The site on this target, a DUF3846 domain-containing protein from Caudoviricetes, mixes water-loving and greasy chemistry. Acidic D36, D49 and E50 and basic R37 and R58 share the surface with hydrophobic I38, L52, F53 and V85. An antibody Fv must cover the greasy parts without stripping water from polar groups that it then leaves unpartnered. Every statement about binding here rests on computed structures and outcomes, with nothing measured experimentally.

Target: MTKGILIPFDNDEPIREVEFNGLQDMYQLIDCQTVDRIGTDKLTFWCDDEGLFHPEARERMNARAMQLLAYETGNGIGDFGSPMVGNFLIDGPAGLRGEETDVPDWVKDFAFTWSTKPPKEDATNG

Starting Fv: VH: QVQLQESGPGLVKPSQTLSLTCSFSGFSLGISSVGVGWIRQPSGKGLEWLAHINWADNKRYNPSLKSRLTISKDTSKNQVSLKITSVTAADTAVYFCARTGIQRAGLDSWGQGTLVTVSS VL: DIQMTQSTSSLSASVGDRVTITCRASQSINSVFNWYQQKPGKAVKLLIYWDDSLKSGVPSRFSGSGSGTDYTLTISSLQQEDFATYFCQQVTPTSRTFGQGTKLEIK

Predicted structure:
């Protein structure tokens, strides 16, 4: 089982810690039939390979995933030539043999600025 | 920085197989999430998409040419290859390889192209 | 089959002009539109992806617009370096189809 963070495109849905094993778990967590990925030095961002073709794709832009990628890459989102659409599953960088690795602990505490609901108490860490 | 470069035979006789190689740097199909596609342009004409292969070895082909096309990758060498069988004069073109953006957005980095002429 | 039509194959303009290039698709269900610039001897450049998103490093005088089957590339004030051939492209889950191109020439 690999530890990850699921970032829903819907800002009203909370970011949550997940465990997954293999592509079928990814498909269910992301809600897709095929996956694509963005690799950085410390993170892998998994998404729906066909997310841009969804009829409501513009309502499905993932601001929180974009914020995390911009933080990790220092504003390099445009260098990948794509918006980020749909739910995103975040884990660690690919291992030496291509295996999945656990998401670094700091990701769950990342201070996202696009919370869609006020917490009942201050639930953000950071 | 992302760079792609095509190499090919320059001249091919009719009925033979055309083999093309795309060598790239600044990304990897084994680790980074992208694909590589092939596009051609006959002299004075528009662009025609030929084929695409991604990191997971998913392959897609232009339906009108599918029976003649084979795309493959060698991830350890950062290379993608295209073969076109049974060539005719209609296959004379500049051949480009290009990187596909994430979630299949655009072709965000292109090679300079390599001219292939089909002539007896 | 999806077909892409650029209604003008060649367009003459002067530096400083506002230029529009149009593209029409036969269908637009589950699709994405891109625009590319091609100059002789240079690599093809992606300008606009996802209908209207500007590629990083592309000057802000370029913009994309449109919906459904009709799409437009606009250059708000033409510069000397903008003389090139422009291609639209429609992408679906199963196809990538380019328009025939519009060559933009000095008047």
């Amino acid at each position: 089982m690999t530890k990850g963070i699921l970032i829903p495109f819907d800002n009203d849905e909370p970011i949550r810690e997940v465990e997954f094993n293999g592509l079928q778990d990814m498909y269910q967590l992301i809600d897709c039939q095929t996956v694509d990925r963005i690799g950085t030095d410390k993170l892998t961002f998994w998404c729906d390979d066909e997310g841009l073709f969804h009829p409501e794709a513009r309502e499905r832009m993932n601001a929180r995933a974009m914020q995390l990628l911009a933080y990790e890459t220092g504003n390099g989102i445009g260098d990948f030539g794509s918006p980020m659409v749909g739910n995103f599953l975040i884990d660690g960088p690919a291992g030496l043999r291509g295996e999945e690795t656990d998401v670094p602990d700091w990701v769950k505490d990342f201070a996202f600025t696009w919370s869609t609901k006020p917490p009942k108490e201050d639930a953000t860490n950071g | 920085q992302v760079q792609l470069q095509e190499s090919g035979p320059g001249l091919v006789k009719p009925s033979q197989t055309l083999s093309l190689t795309c060598s790239f740097s600044g990304f990897s199909l084994g680790i980074s999430s992208v694909g590589v596609g092939w596009i051609r342009q006959p002299s004075g004409k528009g662009l025609e998409w030929l084929a695409h292969i991604n990191w997971a070895d998913n392959k897609r082909y232009n339906p009108s040419l599918k029976s003649r096309l084979t795309i493959s990758k060698d991830t350890s060498k950062n290379q993608v290859s295209l073969k076109i069988t049974s060539v005719t004069a209609a296959d004379t073109a500049v051949y480009f390889c290009a990187r596909t953006g994430i979630q299949r957005a655009g072709l965000d980095s292109w090679g300079q192209g390599t001219l292939v002429t089909v002539s007896s | 089959d999806i077909q892409m039509t650029q209604s003008t194959s060649s367009l003459s303009a002067s530096v400083g002009d506002r230029v529009t290039i149009t593209c029409r698709a036969s269908q637009s269900i589950n699709s994405v539109f891109n625009w590319y610039q091609q100059k002789p001897g240079k690599a093809v450049k992606l300008l606009i992806y996802w209908d209207d998103s500007l590629k990083s490093g592309v000057p802000s005088r370029f913009s994309g617009s449109g919906s459904g089957t009709d799409y437009t590339l606009t250059i708000s004030s033409l510069q000397q370096e903008d003389f090139a051939t422009y291609f639209c492209q429609q992408v679906t889950p199963t196809s990538r189809t380019f328009g025939q191109g519009t060559k933009l020439e000095i008047k």

Binder residues are marked HC (heavy chain) or LC (light chain), and unmarked residues are the target's. Numbering is sequential along each chain.

## Mutant 1

What do HC V34T/LC T92S do to the starting design?

Result: The mutant is predicted to bind better and becomes the current lead. In CDR-H1, HC T34 rests against D36, where valine made no steady contact. A hydroxyl plausibly suits that acid better than a methyl does. LC 92 only grazes F53 either way, though its effect is not isolated.

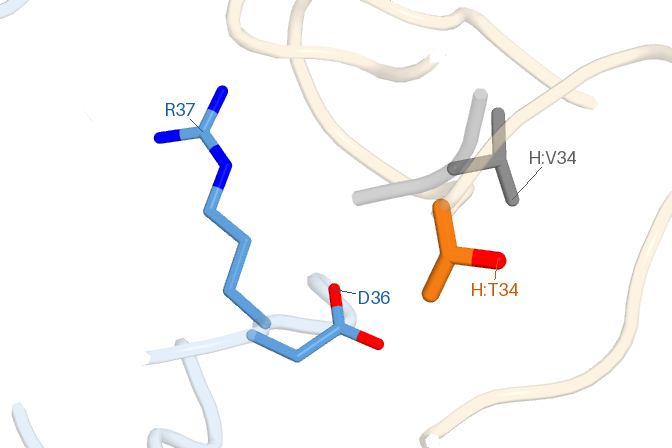
HC V34T near D36 and R37, with the old side chain gray, the new one orange and target residues blue. Here and below, any dashes link polar atoms that lie close in one sampled model; the description keeps to bonds found in a majority of the models.

## Mutant 2

How do HC N58D/HC I102V fare?

Result: The ranking hardly moves, and the lead stays. In CDR-H3, the shorter HC V102 loses C47 but keeps the I38 contact and the backbone hydrogen bond to S82. Neither residue at HC 58 engages the target.

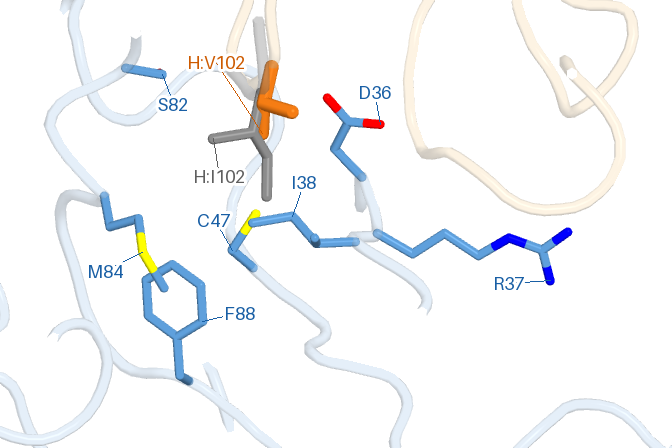
HC I102V with I38, C47 and S82.

## Mutant 3

What follows from HC G30L/HC R104F?

Result: Predicted affinity is lower. HC F104 still lies against D49 and F53 but cannot form arginine's salt bridges to D49 and E50. That is the likely cost, even though HC R60 picks up both acids. HC L30, which keeps a backbone bond to R37 and adds contact with G98, may also contribute.

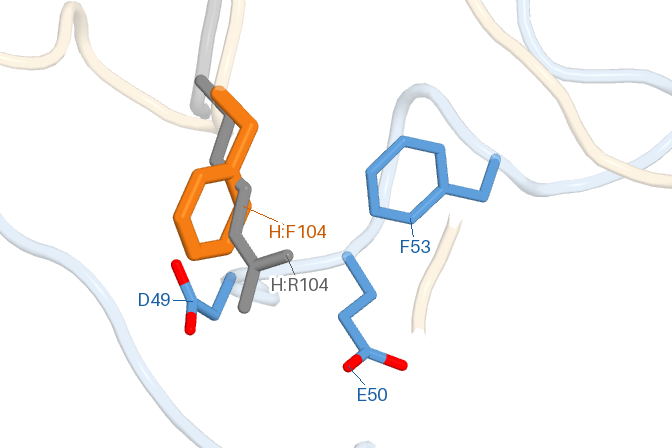
HC R104F with D49, E50 and F53.

## Mutant 4

Where do HC I102F/LC T94R place the design?

Result: It ranks level with the current lead and is not kept. HC F102 adds contacts with D36, R37, M84 and F88 but loses the backbone bond to S82, perhaps an even trade. LC 94 makes no steady contact before or after.

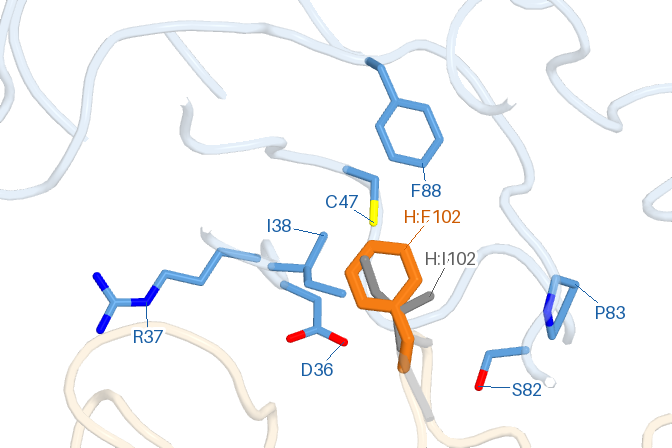
HC I102F with D36, I38, S82 and F88.

## Mutant 5

What about HC T34V/HC I102F?

Result: This pair comes out behind in the prediction. The phenylalanine makes the same contacts as in mutant 4, while HC V34 lets go of D36. Together with mutant 1, this suggests that valine is the liability.

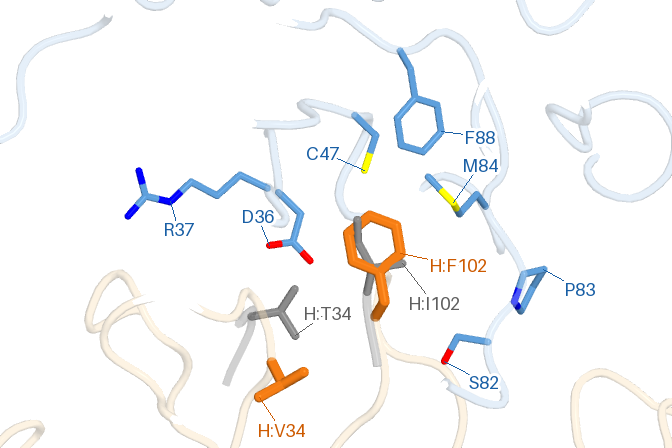
HC T34V/HC I102F with D36, R37, M84 and F88.

## Mutant 6

Do HC A105Q/LC N30L shift the prediction?

Result: Not appreciably, so neither is kept. HC Q105 adds contact with L52 and a hydrogen bond to the P83 backbone, and LC L30 reaches F53 as well as P55. Meanwhile HC Q103 loses L52, so some contact is merely redistributed.

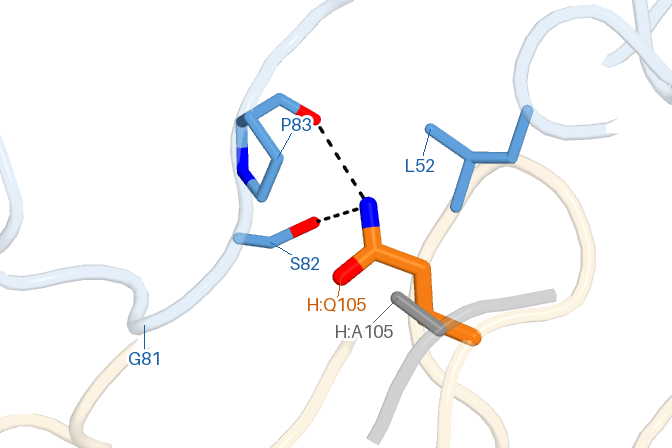
HC A105Q with L52, S82 and P83.

## Mutant 7

How do HC L29S/HC G30S compare?

Result: The mutant ranks higher and becomes the current lead. Neither serine steadily touches the target, and the backbone bond from HC 30 to R37 disappears, so local contacts do not explain the gain. Elsewhere, LC N30 and LC K55 gain hydrogen bonds to the backbones of F53 and D79, respectively.

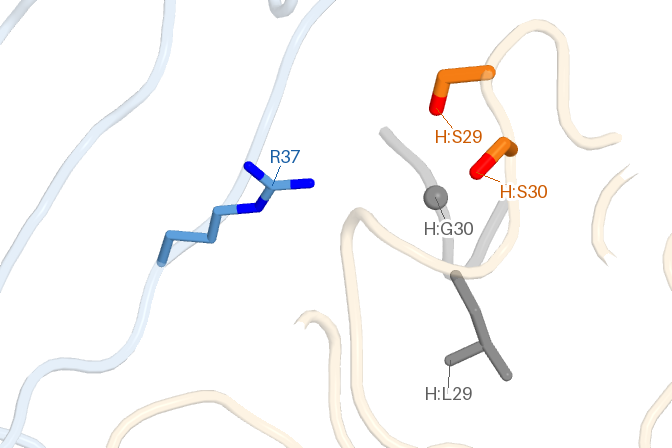
HC L29S/HC G30S near R37.

## Mutant 8

What happens with HC A56E/LC R96Y?

Result: Predicted affinity is higher, and both mutations join the lead. In CDR-H2, alanine made no steady contact. HC E56 reaches the target's L23, Y27, T34 and V35, hydrogen bonding to Y27, T34 and the V35 backbone. HC N54 also gains bonds to the target's T34 and D49, and HC R60 pairs with E50. This polar network is the likelier cause, since LC 96 stays off the target.

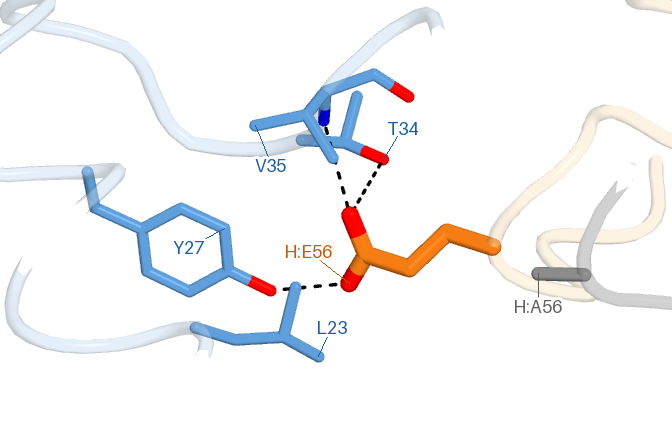
HC A56E with the target's L23, Y27, T34 and V35.

## Mutant 9

What is the effect of HC Q103F/LC V32Y?

Result: The mutant is predicted to bind worse. HC F103 touches more hydrophobic surface, including L52, M84 and F88, but lacks the amide that bonded to the D48 and V85 backbones. Leaving those groups unpartnered probably outweighs the packing. LC Y32 meets L52 and F53, as valine did.

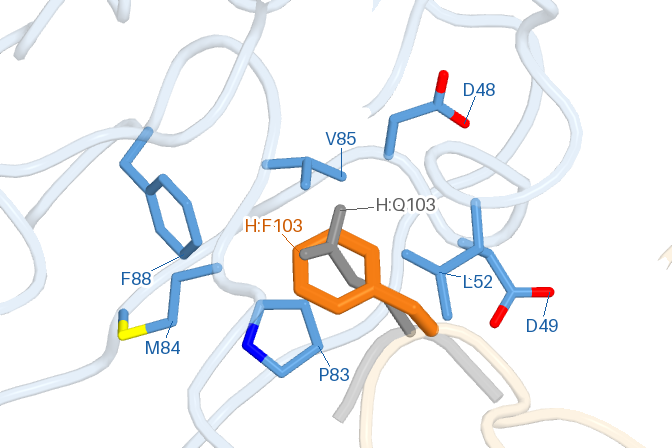
HC Q103F with D48, L52, V85 and F88.

## Mutant 10

And HC Q103Y/LC N30R?

Result: This mutant is inferior by the score. HC Y103 bonds to the V85 backbone but not to that of D48, and a new salt bridge from LC R30 to E50 does not rescue the pair. Both aromatic replacements point to a preference for glutamine, although neither was tested alone.

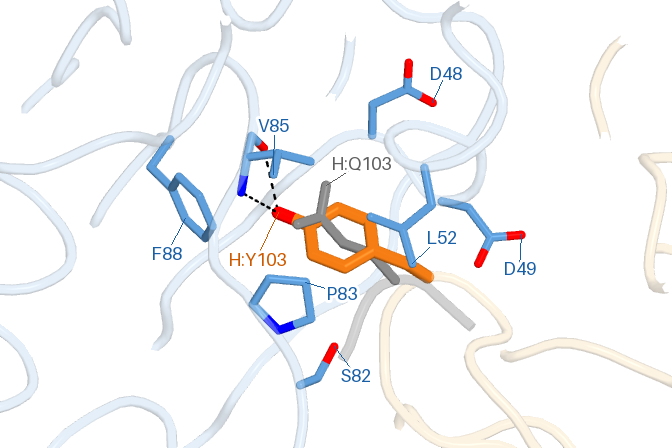
HC Q103Y with D48, L52 and V85.

## Mutant 11

Do HC T34S/LC S92T make a difference?

Result: The prediction is essentially unchanged, and the lead stands. HC S34 gives up D36 and only brushes R37, while LC 92 still grazes F53. Serine's tolerance suggests that a small polar residue matters more at HC 34 than the D36 contact itself.

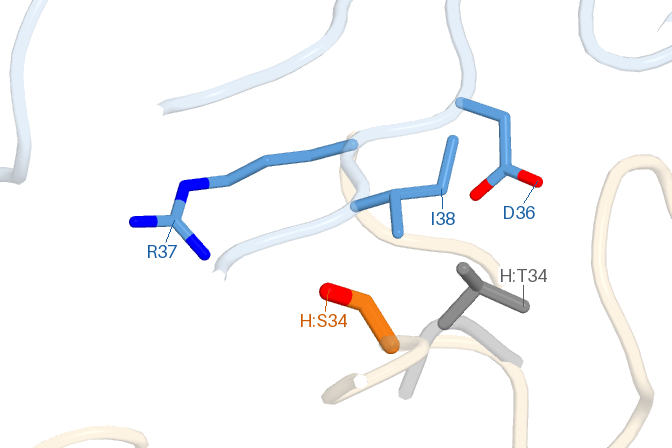
HC T34S with D36, R37 and I38.

## Mutant 12

How does the design respond to HC E56Y/LC S56K?

Result: It roughly ties with the current lead, which stays. HC Y56 loses glutamate's hydrogen bonds but lies against L23, V35 and W46 and bonds to D36 through its backbone. LC K56 adds a salt bridge to D79. Gains and losses may cancel.

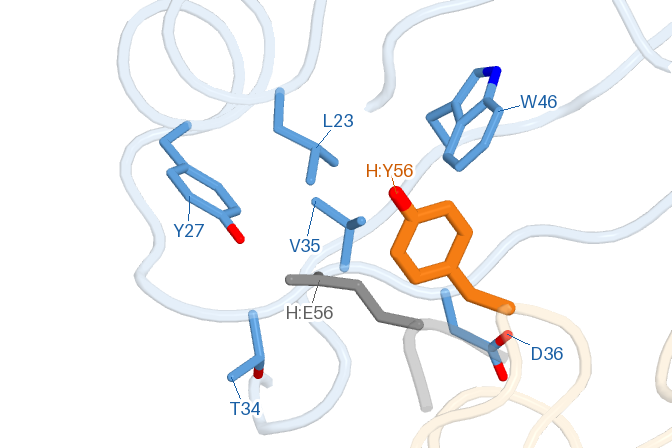
HC E56Y with L23, Y27, V35 and W46.

## Mutant 13

What comes of HC N58L/LC P93L?

Result: Predicted affinity is similar, and neither is carried forward. HC L58 settles against the target's T34, and LC L93 touches E50 as well as F53. Both additions put hydrocarbon against polar residues, which may offer little.

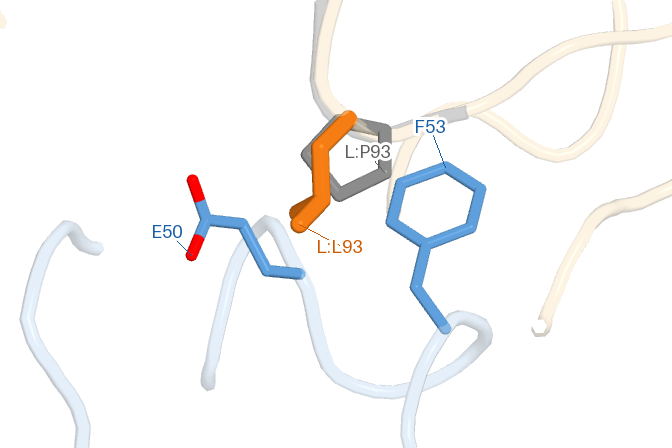
LC P93L with E50 and F53.

## Mutant 14

Where do HC S29L/LC S31T land?

Result: The mutant ranks lower. HC 29 remains off the target and LC 31 still only skims F53. Elsewhere, HC I31 loses F80, and the hydrogen bonds from HC S32 to G39 and from HC N54 to the target's T34 vanish. With mutant 7, this hints that HC S29 helps indirectly, perhaps through loop shape.

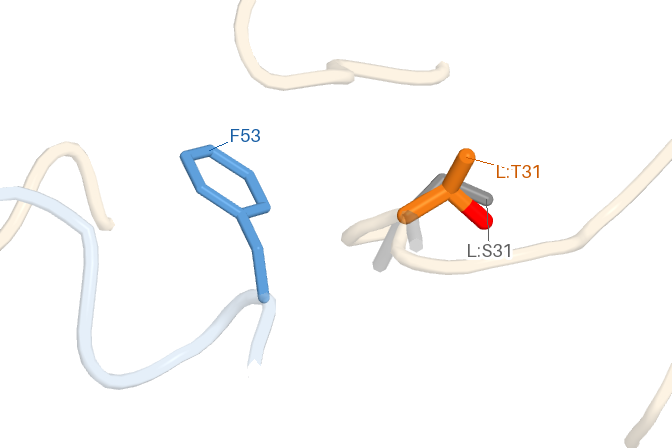
LC S31T near F53.

## Mutant 15

What do HC S33Y/LC P93H bring?

Result: The mutant comes out about even in the prediction and is not kept. LC H93 retains F53 and adds a hydrogen bond to E50, which may merely replace one to water. HC Y33 finds no steady partner, where serine brushed R37.

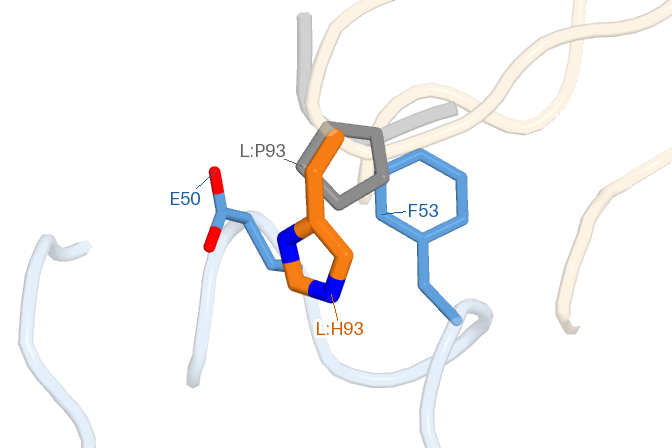
LC P93H with E50 and F53.

## The resulting design

Mutant 8 is the best overall, ranking far above the start with a confidently predicted interface. It carries HC L29S/G30S/V34T/A56E and LC T92S/R96Y.

Final Fv: VH: QVQLQESGPGLVKPSQTLSLTCSFSGFSSSISSTGVGWIRQPSGKGLEWLAHINWEDNKRYNPSLKSRLTISKDTSKNQVSLKITSVTAADTAVYFCARTGIQRAGLDSWGQGTLVTVSS VL: DIQMTQSTSSLSASVGDRVTITCRASQSINSVFNWYQQKPGKAVKLLIYWDDSLKSGVPSRFSGSGSGTDYTLTISSLQQEDFATYFCQQVSPTSYTFGQGTKLEIK

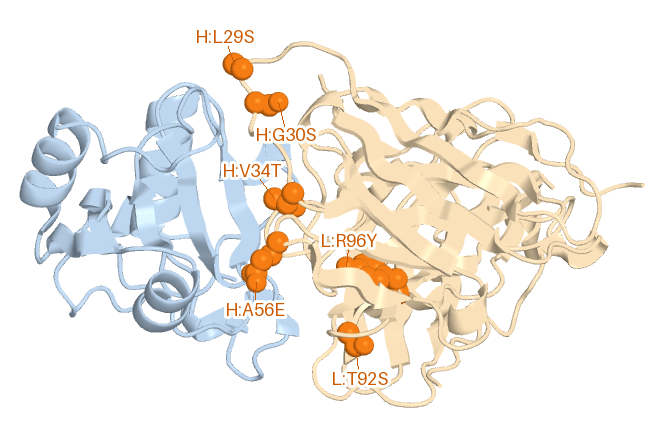
The final complex, with the target pale blue, the binder pale orange and side chains that differ from the start as orange spheres.

## What this target wants

The predictions favor polar side chains matched to specific partners: glutamine at HC 103 for the D48 and V85 backbones, arginines at HC 104 and HC 60 for E50, and glutamate at HC 56 for the target's Y27, T34 and V35. Tyrosine is tolerated at HC 56, at least alongside LC S56K. CDR-H1 appears to prefer serine at HC 29 and a small hydroxyl-bearing residue at HC 34.

Hydrophobic contact comes from HC I102 on I38, HC W55 on W46, LC W50 on L52 and V85, and LC V32, LC V91 and LC P93 around F53. LC D51 and LC D52 pair with R58. These aspartates and both tryptophans were never varied, so their importance is inferred from modelled contacts.

The paired mutations argue against aromatics at HC 103, phenylalanine at HC 104, valine at HC 34 and leucine at HC 29. Extra packing alone does not reliably raise predicted affinity, especially when it displaces a hydrogen bond or salt bridge.